Target, a Pseudomonadota oxidoreductase probably involved in sulfite reduction (possibly one domain of it): MKIIAASAAPASAETENTLQIANDADLAALAASGALQGVQRIELQFPKFTDGRAYSQALLLRRRYQFAGDIRATGDVLIDQLVHMHRSGFSSAVLAEGVDPTAAERQFARFQGFYQGDVLEPRPHFAREAA

Starting binder: GDEVEEEAEDLFFIIYLYVDVMFHYYKNRDPKGLKYVLLQYDDIKRLKNEISERIREEGDEELEEELEYPWYYFEKIYRKFKRAVEKQ

Structure prediction before any mutation:
Amino acid sequence: MKIIAASAAPASAETENTLQIANDADLAALAASGALQGVQRIELQFPKFTDGRAYSQALLLRRRYQFAGDIRATGDVLIDQLVHMHRSGFSSAVLAEGVDPTAAERQFARFQGFYQGDVLEPRPHFAREAA
Amino acid sequence: GDEVEEEAEDLFFIIYLYVDVMFHYYKNRDPKGLKYVLLQYDDIKRLKNEISERIREEGDEELEEELEYPWYYFEKIYRKFKRAVEKQ
């Protein structure tokens, strides 16, 4: 999952073929209208970190509508939500202002079974292919 | 019909993911993350109620049972995690 600091978000030329979907949007109606066709990135909204509607939107985009592009979390995106976002189908997140992106890397290392946190088993090198 | 069956199936995957995420935070001793995940319950319940209403309008009693049975066990799991966070 790609993590983007708030200060880096506007610098990206990644806006082509990006669709912003409000967290109260009728996803079925958008899909039926053809709005998802040709889209390379969908931005889902977290107006507050306590608003969880976007997690289900991401899951449905991946599972029901088989969207293969980037699904990006935006808005009030905090470190403690990133594993939940990743498991819901998000592939990138723009952190809220003032949130340290290096904390995101530690969060994922803590929850992934092939990182150093699995110290009783072979190291991350065991996950590398032995050709 | 088929559309309501697909919605019920989507709800099962949403529930499965939610349970998996709750277990993940619990096993990793992350009560703050678990607390945040637990806040999503109301959104999932609202979706379940909407789907249940459509199932009843179609009169599909078999699908209704297929939804309510796993929902019952999900509720028990959710309540266990909620109590675990409240004890901290």

The site was a largely helical surface of the target, with Arg63, Arg64 and Arg87 set among Leu59, Leu60, Val83 and His84, and acidic Asp51 and Asp80 nearby. The binder met it with its first two helices. All structures and effects were computed by comparing predicted interfaces, and none was measured. Each mutant was built on and judged against the template, the best binder so far.

The first mutant was p.Leu17Val + p.Asp43Leu. In helix 1, Leu17 had rested against target Arg87 and Ser88; in helix 2, Asp43 had hydrogen-bonded to the backbone of target Gly52, close to the like charge of Asp51. Computed binding went up, and this became the template. Val17 lay against target Leu59 and Arg87, and Leu43 against Gly52 and Arg53. Relief of charge repulsion and new nonpolar contact may both have helped, though neither substitution was isolated.

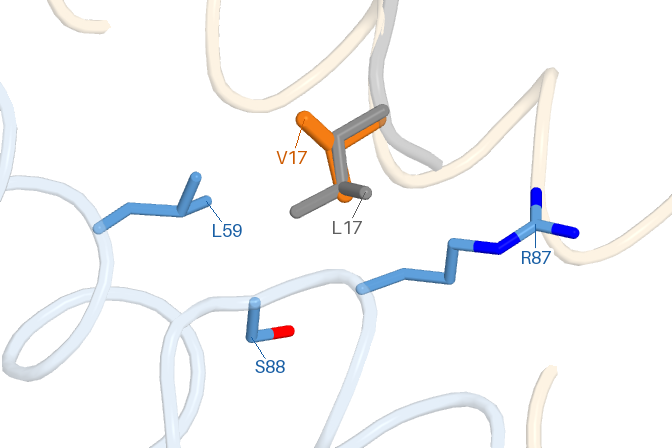
The p.Leu17Val substitution with target Leu59, Arg87 and Ser88, showing the old side chain in gray, the new in orange and the target's residues in blue. Each close-up shows one of several predicted models, with close polar atoms joined by dashes; a bond that most other predictions lack is treated as absent in the text.

In p.Phe13Glu + p.Asp30Arg + p.Leu43Ser, Phe13 had covered target Leu59 and Arg63, the loop residue Asp30 had hydrogen-bonded to target Gln107 near Asp80, and Leu43 had met target Gly52 and Arg53. Computed binding went down. Glu13 only grazed its neighbors, Ser43 made no lasting contact, and Arg30 approached the like charge of target Arg110. Lost packing or new repulsion could each have been responsible.

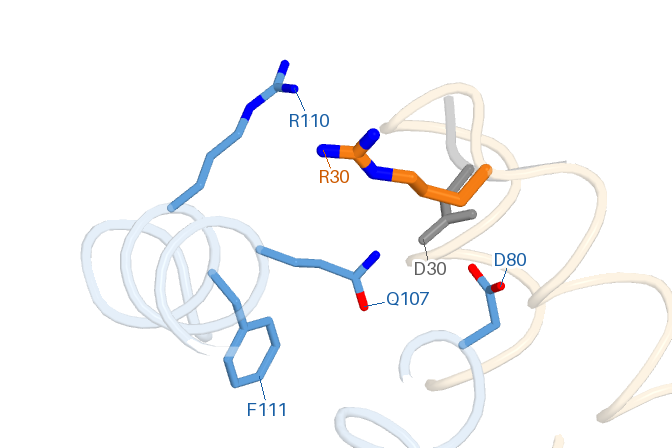
The p.Asp30Arg substitution with target Asp80, Gln107, Arg110 and Phe111.

The mutant p.Glu6Arg + p.Ile14Val + p.Tyr25Arg altered helix 1. Glu6 had formed a salt bridge with target Arg64, Ile14 had touched Ser56 and Leu59, and Tyr25 had leaned on Val83 while hydrogen-bonding to the backbone of Asp80 and His84. Computed binding went down sharply, and the binder could not be placed reliably. Charge reversal opposite Arg64 was one plausible cause, and loss of the tyrosine's contacts another.

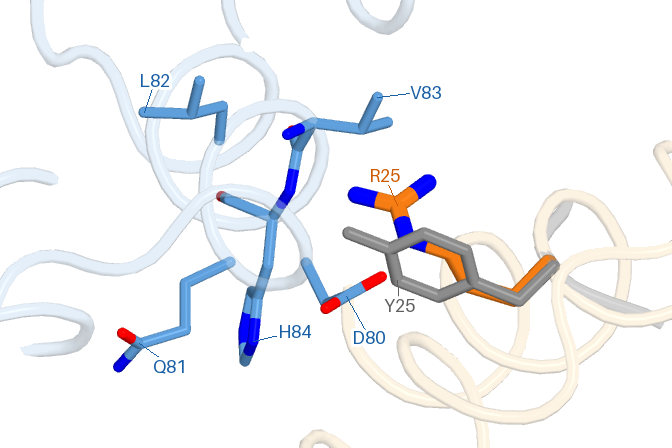
The p.Tyr25Arg substitution, laid onto the template's pose, with target Asp80, Gln81, Leu82, Val83 and His84.

Next came p.Tyr16Arg + p.Glu53Lys + p.Ile77Val, one substitution in each helix, at positions with no consistent target contact. Computed binding went up, and all three were carried forward. The binder shifted, bringing Arg16 against target Leu120 and its own Tyr18 against target His84, while Lys53 and Val77 stayed clear of the interface. The new seating may have mattered, but no single substitution could be credited.

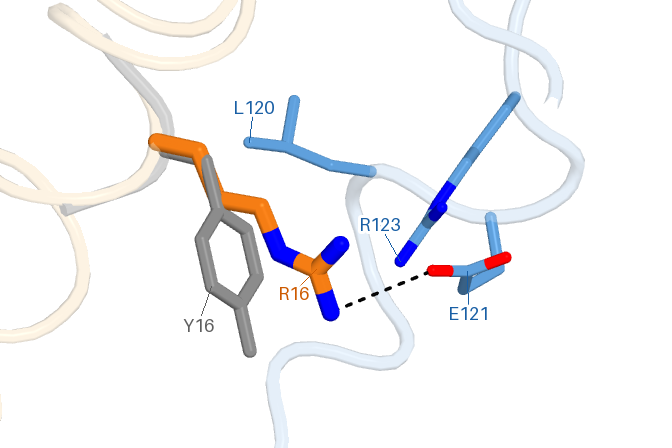
The p.Tyr16Arg substitution, with the old binder laid onto the new pose, beside target Leu120, Glu121 and Arg123.

In p.Phe23Glu + p.Gln40Asn, Phe23 of helix 1 had lain against target Tyr115, and Gln40 of helix 2 had hydrogen-bonded to the backbone of target Thr50 and Gly52. Computed binding went down steeply, leaving no trustworthy pose. Asparagine keeps the amide but is one carbon shorter, so it may have fallen short of that backbone; the lost aromatic ring could also have contributed.

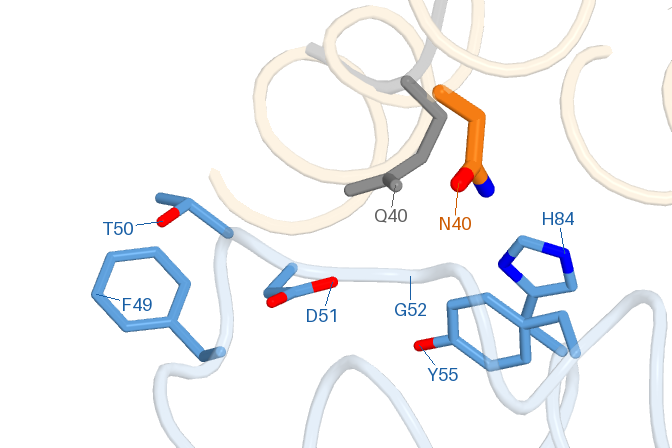
The p.Gln40Asn substitution, laid onto the template's pose, with target Phe49, Thr50, Asp51, Gly52, Tyr55 and His84.

The pair p.Lys32Arg + p.Leu39Glu changed helix 2, where Lys32 had rested on target Asp80 and Leu39 had just brushed target Thr50. Computed binding went down a long way, and the binder's position became uncertain. Arginine preserved the charge but added bulk, while glutamate may have brought an unwelcome acid toward target Asp51.

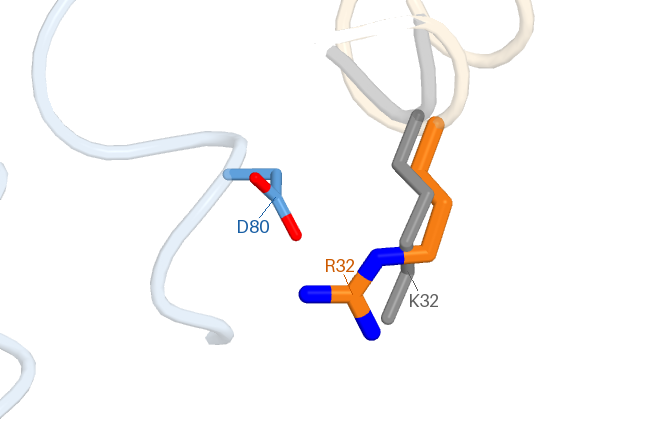
The p.Lys32Arg substitution, laid onto the template's pose, with target Asp80.

With p.Phe23Glu + p.Leu43His, the residues replaced had touched target Tyr115 and target Gly52 and Arg53, respectively. Computed binding went down heavily. Glu23 made no lasting contact, whereas His43 kept the leucine's neighbors and added a hydrogen bond to target Ser56. That bond apparently could not offset the cost of exchanging two hydrophobic side chains for polar ones.

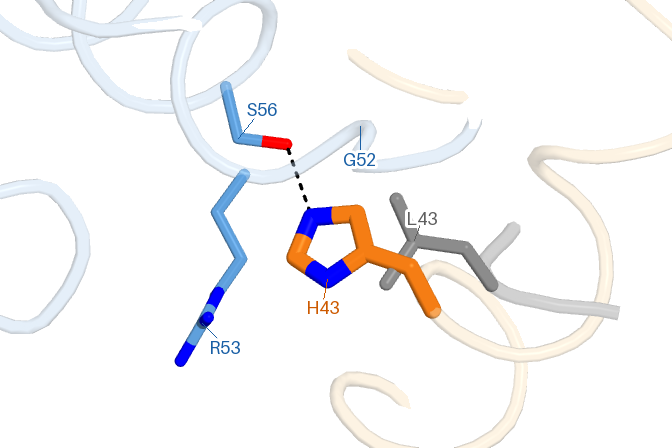
The p.Leu43His substitution with target Gly52, Arg53 and Ser56.

The mutant p.Glu7Gln + p.Ala8Asp + p.Asp10Tyr lay early in helix 1. Only Asp10 had engaged the target, touching Leu60 and forming a salt bridge with Arg64. Computed binding went down greatly, with no dependable placement. Tyrosine could not supply that salt bridge, and aspartate suits a helix less well than alanine, so either change may have hurt.

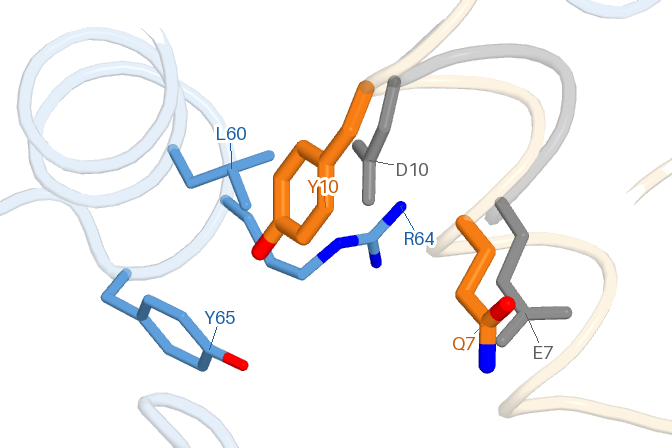
The p.Asp10Tyr and p.Glu7Gln substitutions, laid onto the template's pose, with target Leu60, Arg64 and Tyr65.

In p.Gln40Asn + p.Lys80Phe, Gln40 had held the backbone of target Thr50 and Gly52, while the binder's Lys80, in helix 3, had no regular partner on the target. Again computed binding went down sharply and the pose was unreliable. Both mutants containing Asn40 had now behaved this way, suggesting that glutamine's reach mattered, although it was never changed alone.

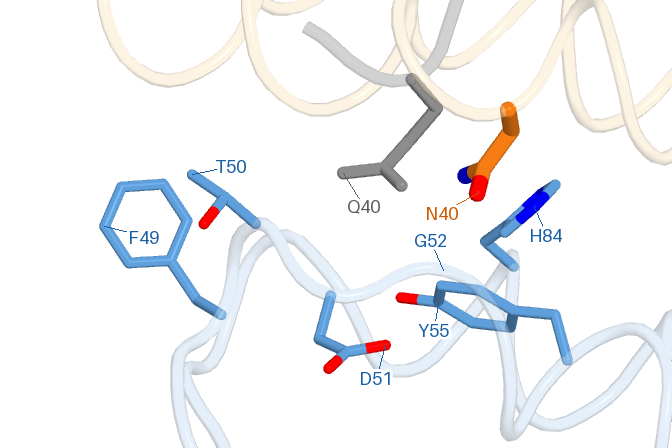
The p.Gln40Asn substitution with target Phe49, Thr50, Asp51, Gly52, Tyr55 and His84.

The single substitution p.Asp30Gln replaced the loop aspartate that had hydrogen-bonded to target Gln107 while lying near target Asp80. Computed binding went up, and the mutant became the template. Gln30 made only glancing contact with target Gln107 and Arg110, so the benefit probably came from removing repulsion. A neutral amide avoided both the conflict of aspartate with Asp80 and that of arginine with Arg110.

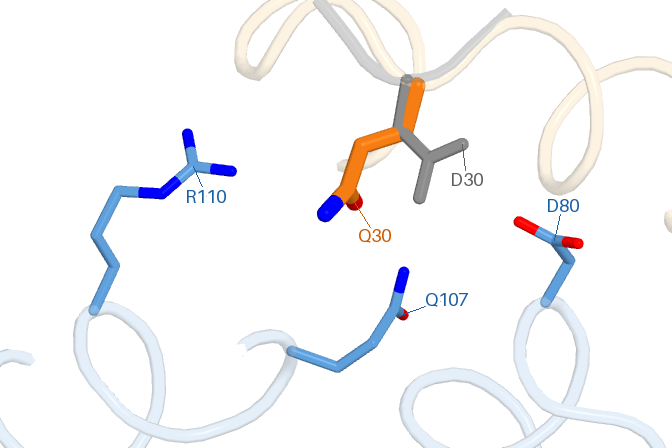
The p.Asp30Gln substitution with target Asp80, Gln107 and Arg110.

In p.Phe13Tyr + p.Phe23Glu + p.Lys80Phe, Phe13 had lain against target Arg63; in this template, neither Phe23 nor Lys80 regularly touched the target. Computed binding went down. Tyr13 kept its contact and the other two gained none, but the binder shifted. Its Glu9 lost a salt bridge to target Arg64 as its Asp10 gained one to Arg63. These contacts did not single out a cause.

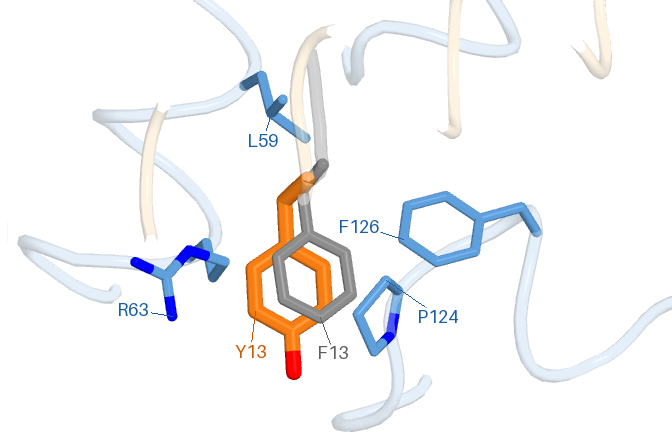
The p.Phe13Tyr substitution with target Leu59, Arg63, Pro124 and Phe126.

The mutant p.Glu9Leu + p.Val17Asn + p.Tyr18Arg changed the binding face of helix 1. Glu9 had paired with target Arg63 and Arg64, Val17 had touched Leu59, and Tyr18 had touched His84. Computed binding went down drastically, and no convincing pose emerged. Removing an acid opposite arginines and placing polar groups at packing positions probably spoiled the chemical match.

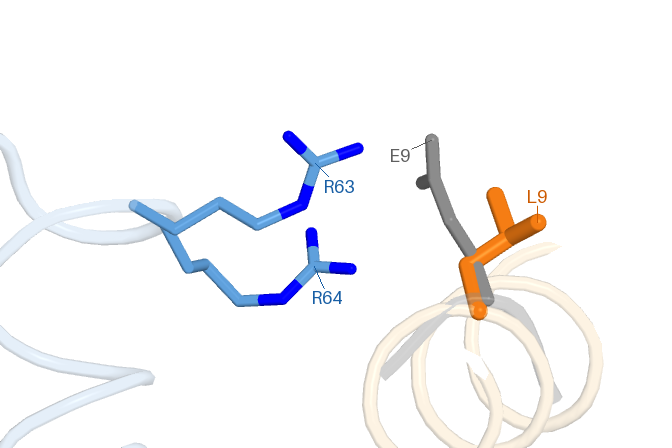
The p.Glu9Leu substitution, laid onto the template's pose, with target Arg63 and Arg64.

Tested alone, p.Lys80Phe replaced the helix 3 lysine that stood away from the target. Computed binding went down. Phe80 made no lasting contact either, yet the salt bridge from binder Glu9 to target Arg64 disappeared. The effect was presumably indirect, and the contacts did not explain how it arose.

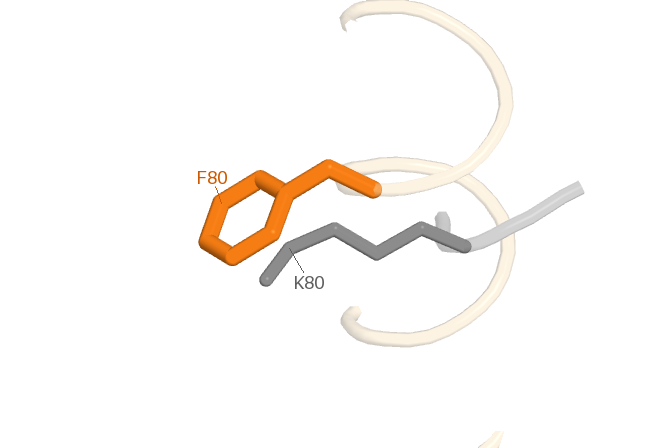
The p.Lys80Phe substitution, with no target residue close enough to be drawn.

The substitution p.Leu43His was also tried alone, at the leucine resting on target Gly52 and Arg53. Computed binding went down. His43 again hydrogen-bonded to target Ser56, and binder Glu66 reached the backbone of target His125 and Phe126, but binder Ile14 lost Ser56 and Glu9 lost Arg64. The polar ring may have disturbed the fit by more than the added hydrogen bonds repaid.

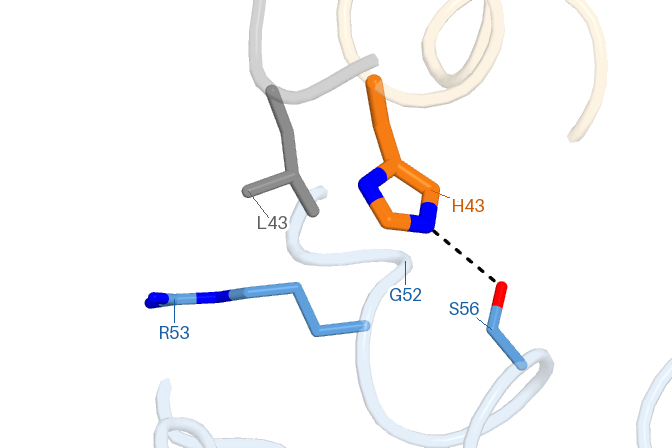
The p.Leu43His substitution with target Gly52, Arg53 and Ser56.

In p.Asp20Ala + p.Phe23Glu, Asp20 of helix 1 had formed a salt bridge with target Arg87, while Phe23 had no consistent contact. Computed binding went down by a wide margin. Neither new residue engaged the target, the pose moved, and binder Glu9 parted from target Arg64. Losing the Arg87 pairing was a likely cause, but Glu23 had accompanied a decline in every mutant that carried it.

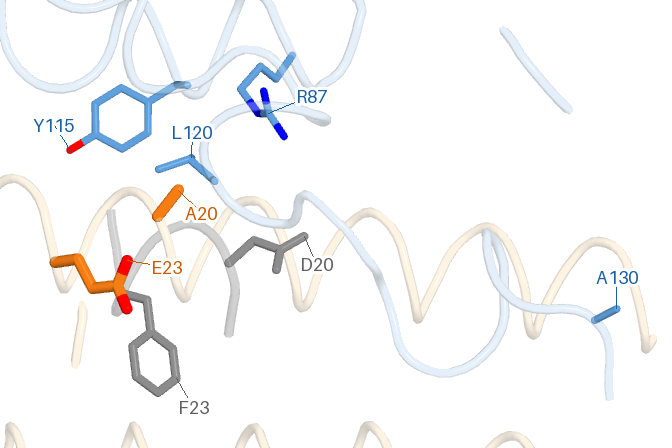
The p.Asp20Ala and p.Phe23Glu substitutions with target Arg87, Tyr115, Leu120 and Ala130.

The pair p.Phe13Tyr + p.His24Ile replaced helix 1 residues that had touched target Arg63 and Val83, respectively. Computed binding held about level, and the template was retained. Tyr13 kept its packing and added a hydrogen bond to Arg63, while Ile24 lay against target Arg87 and Phe114. Both may have been tolerated, or a gain at one may have cancelled a loss at the other.

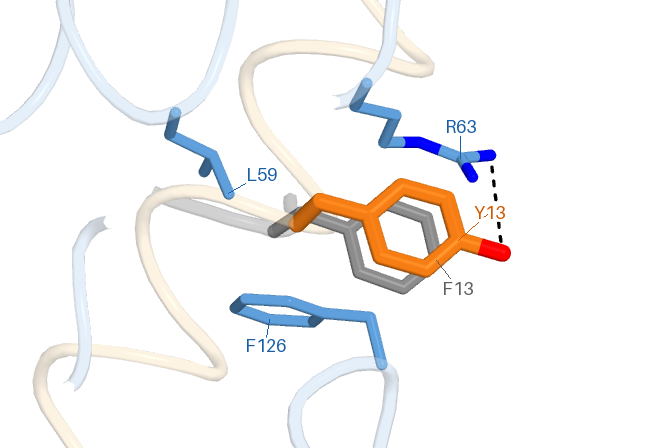
The p.Phe13Tyr substitution with target Leu59, Arg63 and Phe126.

With p.Leu43Ile, the leucine against target Gly52 and Arg53 gave way to its isomer. Computed binding was essentially unchanged, so leucine stayed. Ile43 kept those contacts and also touched target Asp51; binder Gln40 gained contact with target Tyr55, while Glu6 lost its salt bridge to Arg64. Aliphatic character seemed to matter more here than the exact branching.

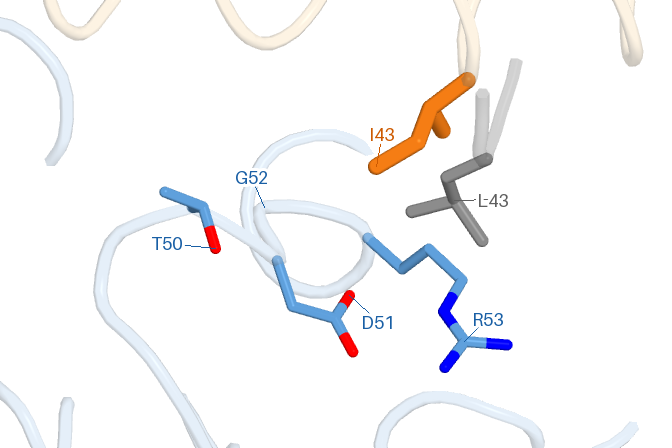
The p.Leu43Ile substitution with target Thr50, Asp51, Gly52 and Arg53.

The best design overall carried p.Tyr16Arg + p.Leu17Val + p.Asp30Gln + p.Asp43Leu + p.Glu53Lys + p.Ile77Val. Its computed binding was far above that of the starting binder, and its interface was predicted with confidence.

Final binder: GDEVEEEAEDLFFIIRVYVDVMFHYYKNRQPKGLKYVLLQYDLIKRLKNEISKRIREEGDEELEEELEYPWYYFEKVYRKFKRAVEKQ

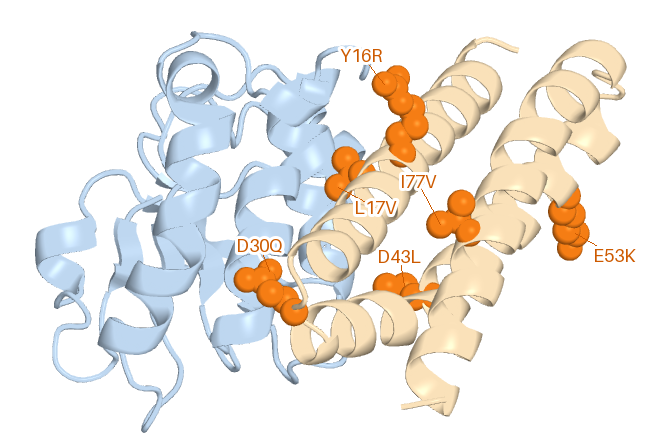
The whole final complex, with the target in pale blue, the binder in pale orange and side chains that differ from the start as orange spheres.

The predictions favored a binder whose first helix offered acids to the target's arginines: Glu6, Glu9 and Asp10 toward the Arg63 and Arg64 patch, and Asp20 toward Arg87. Between and beyond these, they favored an aromatic ring at binder position 13 against target Arg63, aliphatic Ile14 and Val17 against Leu59, and Tyr18, Val21 and Tyr25 around His84. In the second helix, Lys32 and Tyr36 met target Asp80, Val37 met His84, and the long amide of Gln40 reached the backbone of Thr50 and Gly52. Most of these preferences rested on combined substitutions or on contacts alone.

Single substitutions gave firmer guidance, favoring neutral glutamine over aspartate at binder position 30, leucine or isoleucine over histidine at 43, and lysine over phenylalanine at 80. The predictions argued against placing like charges near target Asp51, Asp80 or Arg110, removing the acids that faced the arginines, shortening Gln40, or putting glutamate at binder position 23.